# Nanobody substitutions against a Desulfobacteraceae nucleotidyltransferase domain

Target sequence: MSSAKDNALNKARKLIKLLNLNGIEVSEAYLFGSVTRGTAHNNSDIDIAIVSKNFTGIPFYDVQTISKYRRSIDLKLEVHPFSMDDILVDAPLFFIQIRNEGIRII

Starting nanobody (VHH): EVQLQESGGGLVQAGGSLRLSCAASGSISRFSRYGWYRQAPGKQREVVAVITRLGAIVYVDSVKGRFTISRDNAKNTVYLQMNSLKPEDTAVYYCNVGRGSYGRYQEWGKGTLVTVSS

The target is a polymerase beta nucleotidyltransferase domain-containing protein from Desulfobacteraceae, possibly one domain of it. The site combines acidic residues, including Asp85 and Asp86, with a largely nonpolar patch around Ile58, Pro59 and Tyr61. The starting binder meets it with all three CDR loops and framework residue Val47. Numbering runs sequentially along each chain and follows no antibody scheme.

Nothing here is measured: all structures and effects on binding are a model's predictions. Each round alters the best design so far, called the template.

## Round 1: lysine in place of Arg33

With lysine in place of Arg33 in CDR1, predicted affinity is essentially unchanged. Both side chains form a salt bridge with target Asp86, which suggests that either positive group can serve here. Nearby, the binder gains some hydrogen bonds and loses others. The template keeps arginine.

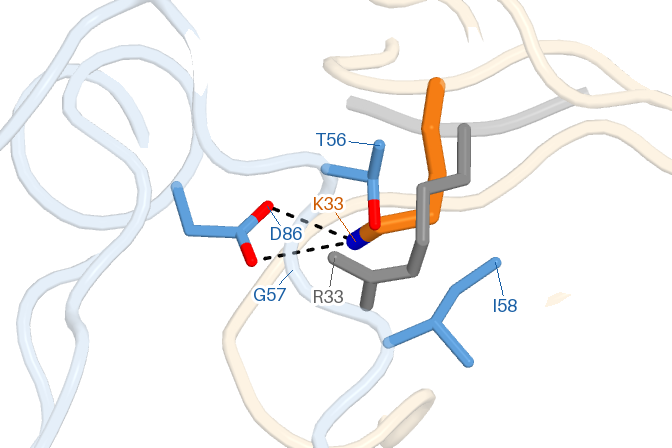
Lysine (orange) in place of binder Arg33 (gray), with target Thr56, Gly57, Ile58 and Asp86 in blue. In every panel, a dashed line is a polar contact in that particular model; some don't hold up in repeat predictions, and the text doesn't count them.

## Round 2: tryptophan in place of Gly100

Tryptophan in place of Gly100 in CDR3 underperforms by a wide margin in silico. The glycine backbone hydrogen-bonds to target Asp86, whereas the variant cannot be placed reliably on the target. A loop that approaches through its backbone may have no room for an indole ring, or may need glycine's flexibility. Glycine stays.

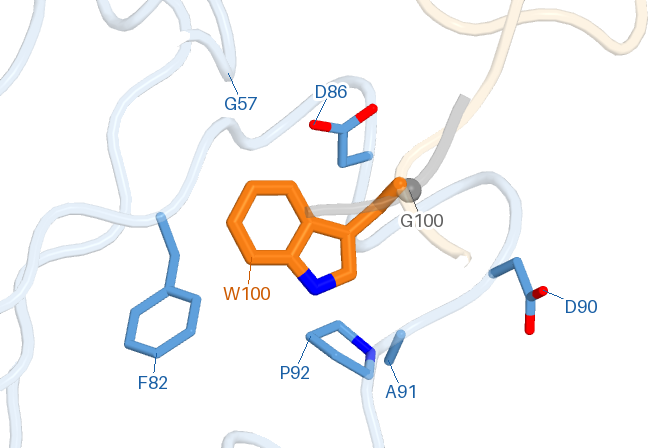
Tryptophan in place of binder Gly100, with target residues including Gly57, Phe82, Asp86 and Asp90.

## Round 3: asparagine in place of Thr52

Asparagine in place of Thr52 in CDR2 gives much lower predicted affinity and is dropped. Threonine rests against target Thr56, but with asparagine the model finds no dependable binding arrangement. Asparagine is also small and polar, yet it lacks the branch and methyl group that probably suit this spot.

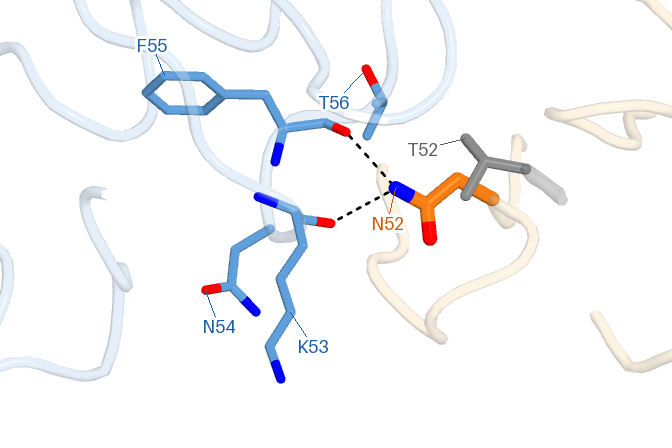
Asparagine in place of binder Thr52, with target Lys53, Asn54, Phe55 and Thr56.

## Round 4: tyrosine in place of Arg104

The variant with tyrosine in place of Arg104 in CDR3 underperforms the template in silico. The arginine has no persistent partner on the target, and the variant's docking is uncertain, so the contacts leave the loss unexplained. The starting design remains the template.

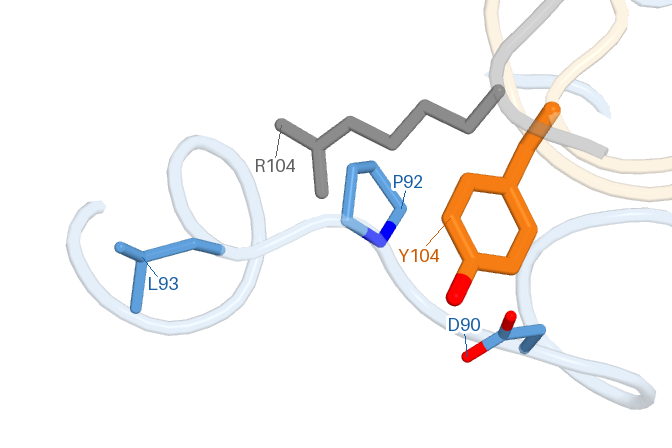
Tyrosine in place of binder Arg104, with target Asp90, Pro92 and Leu93.

## Round 5: methionine in place of Tyr34

Methionine in place of Tyr34 in CDR1 outperforms the template in silico and is carried forward. Neither side chain touches the target consistently, but the surrounding interface shifts. Binder Ser32 now lies against target Asp86, and binder Thr52 both packs against and hydrogen-bonds to target Asp85.

In exchange, target Asp85 loses its hydrogen bond from binder Ser32 and its salt bridge with binder Arg53, while binder Arg99 leaves target Val89. The benefit appears indirect, perhaps arising from how the loops settle around a more flexible side chain.

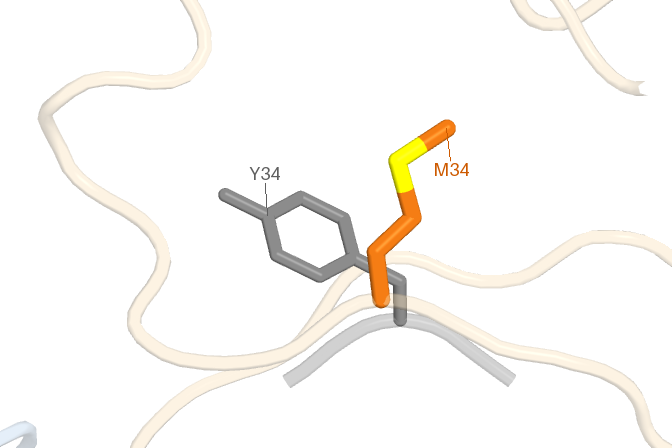
Methionine in place of binder Tyr34, with no target residue near enough to draw.

## Round 6: asparagine in place of Arg99

With asparagine in place of Arg99 in CDR3, predicted affinity is far lower. In the current template, the arginine lies against target Asp90 and forms a salt bridge with it. The shorter, neutral asparagine touches target Val89 instead. Binder Arg33 also trades its contact with target Ile58 for a hydrogen bond to the backbone of target Thr56. Losing the charge pair is the likeliest cost, and arginine is retained.

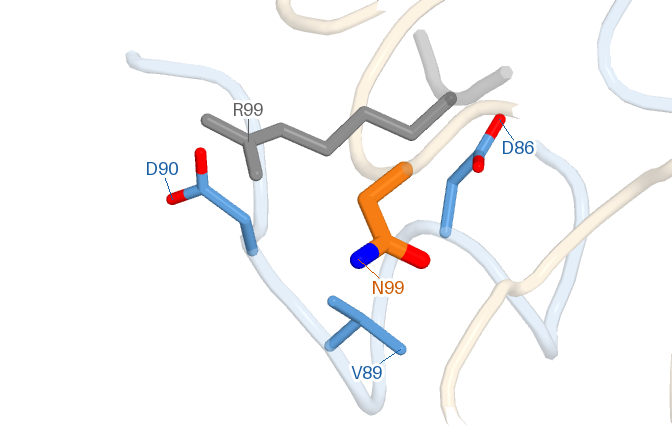
Asparagine in place of binder Arg99, with target Asp86, Val89 and Asp90.

## Round 7: aspartate in place of Arg104

Aspartate in place of Arg104 performs on a par with the template in silico and is not adopted. Neither residue engages the target steadily. Since even a charge reversal is tolerated, the earlier result with tyrosine is unlikely to reflect the missing positive charge alone.

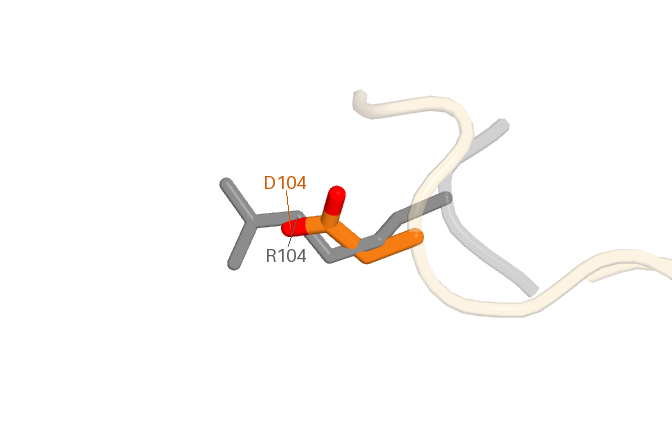
Aspartate in place of binder Arg104, with no target residue within drawing range.

## Round 8: tyrosines in place of Phe31 and Met34

Tyrosine in place of Phe31, together with tyrosine in place of Met34, underperforms heavily in silico. Binder Phe31 only grazes target Val89, and neither tyrosine holds a contact. Much of the round 5 rearrangement reverses: binder Ser32 and Thr52 lose their packing against target Asp86 and Asp85 respectively, while binder Arg53 and Arg99 regain their former partners. Restoring Tyr34 plausibly explains part of the loss, but the share due to Tyr31 is not isolated. Neither is kept.

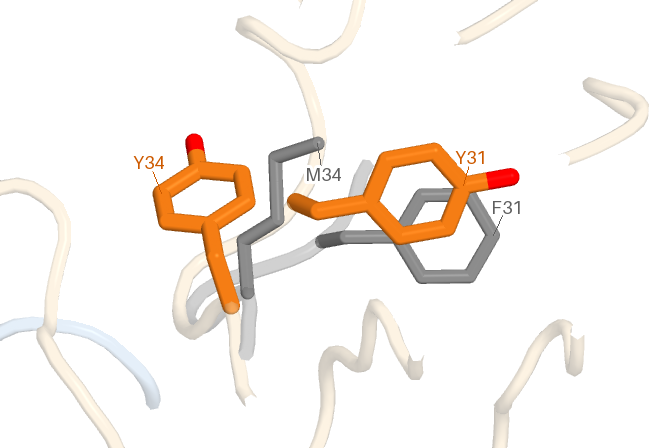
Tyrosines in place of binder Phe31 and Met34, with no target residue close enough to show.

## Round 9: asparagine in place of Leu54, arginine in place of Gly100

Combining asparagine in place of Leu54 with arginine in place of Gly100 leaves predicted affinity much lower, and the template stands. The CDR2 leucine nestles against target Lys53, Met84 and Asp85, and its backbone hydrogen-bonds to that aspartate, as the glycine's does to target Asp86. The variant has no well-defined placement. Lost nonpolar packing, crowding in CDR3 or both could be responsible.

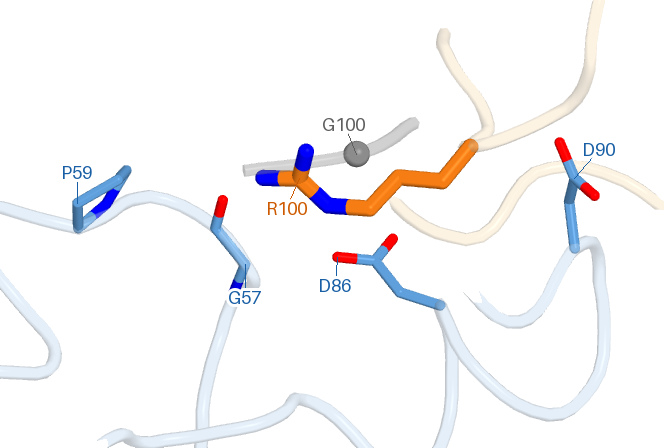
Arginine in place of binder Gly100, overlaid on the template's pose, with target Gly57, Pro59, Asp86 and Asp90.

## Round 10: aspartate in place of Ser32

Aspartate in place of Ser32 in CDR1 underperforms severely in silico. Serine fits against target Asp85 and Asp86 and hydrogen-bonds to the latter, while the variant yields no trustworthy complex. A carboxylate here would probably be repelled by both target aspartates, and it cannot donate a hydrogen bond as the hydroxyl does. Serine stays.

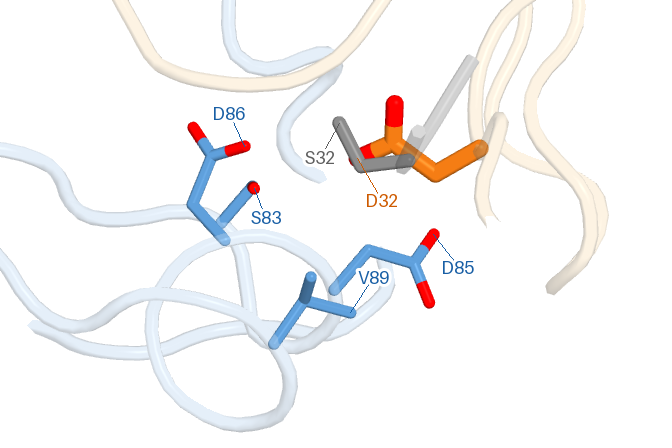
Aspartate in place of binder Ser32, with target Ser83, Asp85, Asp86 and Val89.

## Round 11: alanine in place of Arg33

Alanine in place of Arg33 lowers predicted affinity sharply and is discarded. Here the arginine both leans on target Ile58 and pairs with target Asp86. With alanine, the binding geometry is unresolved. Given that lysine is tolerated, the position seems to need a long, positively charged side chain.

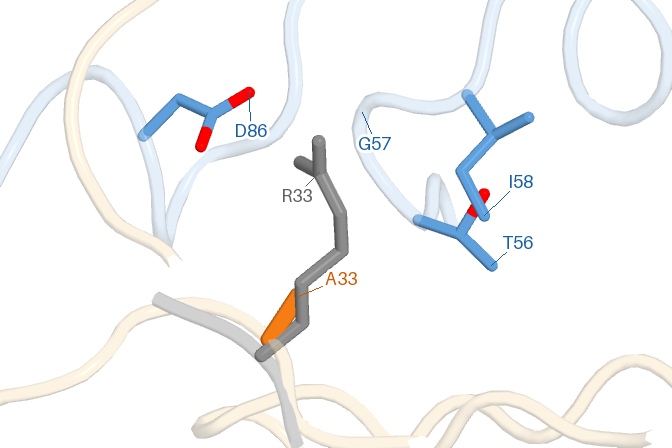
Alanine in place of binder Arg33, overlaid on the template's pose, with target Thr56, Gly57, Ile58 and Asp86.

## Round 12: leucine in place of Val58

With leucine in place of Val58 in CDR2, predicted affinity is higher, and the variant becomes the template. Valine touches target Thr56 and Tyr61, whereas leucine touches only the tyrosine. The longer aliphatic side chain may fit the aromatic ring better, although no new contact accounts for the gain.

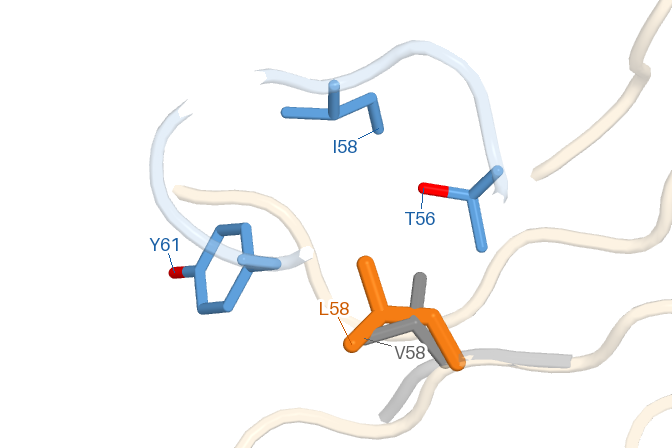
Leucine in place of binder Val58, with target Thr56, Ile58 and Tyr61.

## Round 13: isoleucine in place of Val50, glutamine in place of Leu54

Isoleucine in place of Val50 and glutamine in place of Leu54 together underperform greatly in silico. Isoleucine firms up valine's faint contact with target Ile58. Glutamine still reaches target Lys53 but gives up leucine's contacts with target Met84 and Asp85. Binder Ser32 loses its packing against target Asp85 and Asp86, and binder Thr52 its hydrogen bond to the former.

Binder Arg53 gains a salt bridge to target Asp85, and binder Ser101 reaches target Asp90 and Pro92, without making up the difference. A looser fit around target Asp85 is a plausible cause, though the substitutions are not tested separately. Both are dropped.

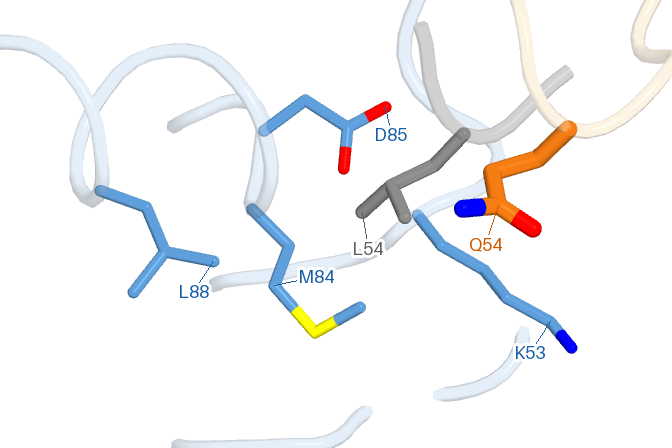
Glutamine in place of binder Leu54, with target Lys53, Met84, Asp85 and Leu88.

## Round 14: serine in place of Arg53, valine in place of Leu58

For serine in place of Arg53 plus valine in place of Leu58, predicted affinity is far lower, so the template is unchanged. Serine preserves the backbone hydrogen bond to target Asp85, valine resumes its contacts with target Thr56 and Tyr61, and binder Ser101 loses touch with target Pro59. Undoing round 12 probably contributes, but these modest contact changes do not explain so large a drop.

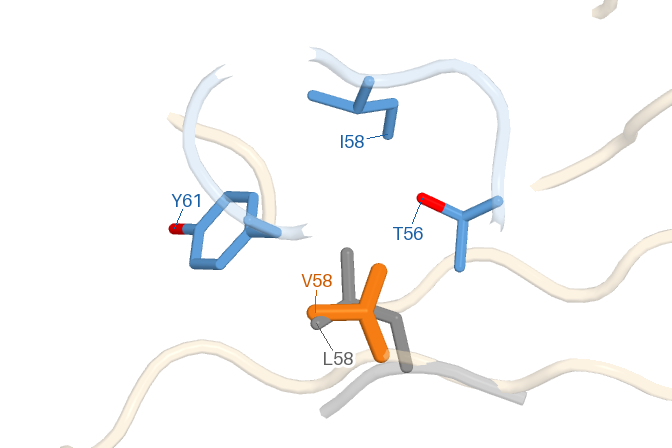
Valine in place of binder Leu58, with target Thr56, Ile58 and Tyr61.

## Round 15: alanine in place of Ser101, asparagine in place of Tyr105

Alanine in place of Ser101, paired with asparagine in place of Tyr105, outperforms the template in silico, and both CDR3 substitutions are kept. Like serine, alanine sits against target Pro59, and its methyl group may suit that nonpolar ring better. Binder position 105 has no lasting target contact before or after. With the contacts unchanged, the gain cannot be assigned to either substitution.

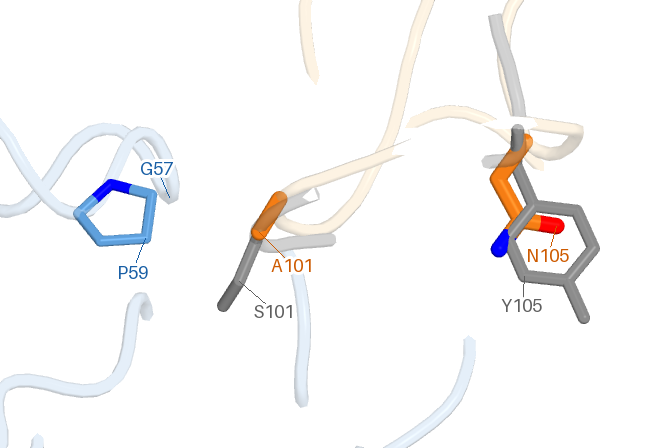
Alanine in place of binder Ser101 and asparagine in place of binder Tyr105, with target Gly57 and Pro59.

## Round 16: aspartate in place of Gly100

Aspartate in place of Gly100 gives much lower predicted affinity and is rejected. Where glycine offers a backbone hydrogen bond to target Asp86, aspartate brings a negative charge close to target Asp90. Binder Arg99 loses its packing and salt bridge there, and binder Val50 leaves target Thr56, although binder Tyr102 gains contact with target Pro92. Repulsion probably contributes, but tryptophan also fares badly here, suggesting a broader need for glycine's size or flexibility.

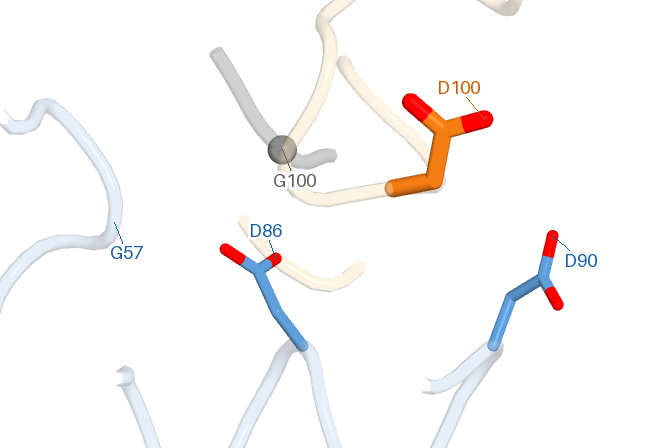
Aspartate in place of binder Gly100, with target Gly57, Asp86 and Asp90.

## Round 17: glutamate in place of Arg33

Glutamate in place of Arg33 underperforms by a large margin in silico. In this template, arginine hydrogen-bonds to the backbone of target Thr56 and lies along target Ile58. The variant has no reliably modelled position. Glutamate cannot donate that hydrogen bond and would likely be repelled by target Asp86 nearby. Arginine is retained.

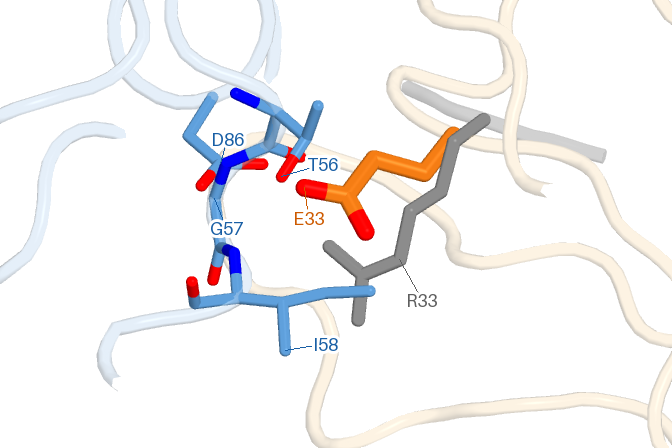
Glutamate in place of binder Arg33, overlaid on the template's pose, with target Thr56, Gly57, Ile58 and Asp86.

## The resulting design and the target's preferences

Best design, from round 15: EVQLQESGGGLVQAGGSLRLSCAASGSISRFSRMGWYRQAPGKQREVVAVITRLGAILYVDSVKGRFTISRDNAKNTVYLQMNSLKPEDTAVYYCNVGRGAYGRNQEWGKGTLVTVSS

This binder carries Met34, Leu58, Ala101 and Asn105. Its predicted affinity is much higher than that of the starting nanobody, and its interface is modelled with confidence.

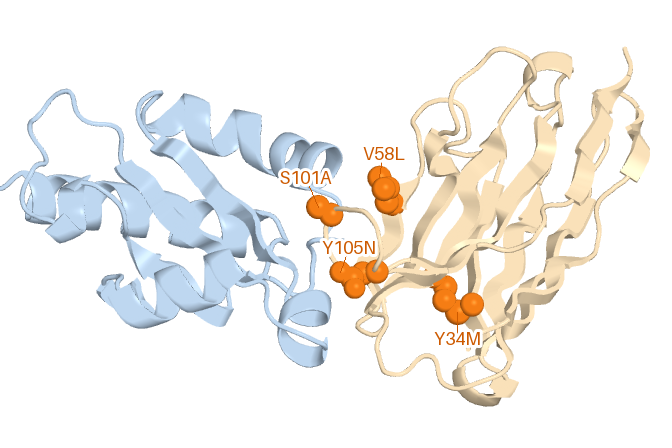
The whole final complex, with the target pale blue, the binder pale orange and side chains that differ from the start as orange spheres.

Against the target's acidic stretch, the predictions favor hydroxyl groups, backbone hydrogen bonds and well-placed positive charge. Binder Ser32 and the Gly100 backbone bond to target Asp86, binder Thr52 and the backbones of Arg53 and Leu54 bond to target Asp85, and binder Arg99 pairs with target Asp90. Binder position 33 favors a long basic residue, with lysine matching arginine in the starting design.

Around these polar contacts, the predictions favor aliphatic side chains: binder Leu54 against target Lys53 and Met84, binder Val50 against target Thr56 and Ile58, and binder Val47 and Leu58 against target Tyr61. Binder Ala101 meets target Pro59, though its benefit is seen only together with Asn105. Methionine is preferred to tyrosine at binder position 34, despite having no steady contact.

The predictions disfavor acidic residues at binder positions 32, 33 and 100, alanine at 33, and asparagine at 52 or 99. Every tested variant that gives binder Gly100 a side chain underperforms in silico. Polar replacements for binder Leu54 also look unfavorable, although that evidence comes only from paired substitutions.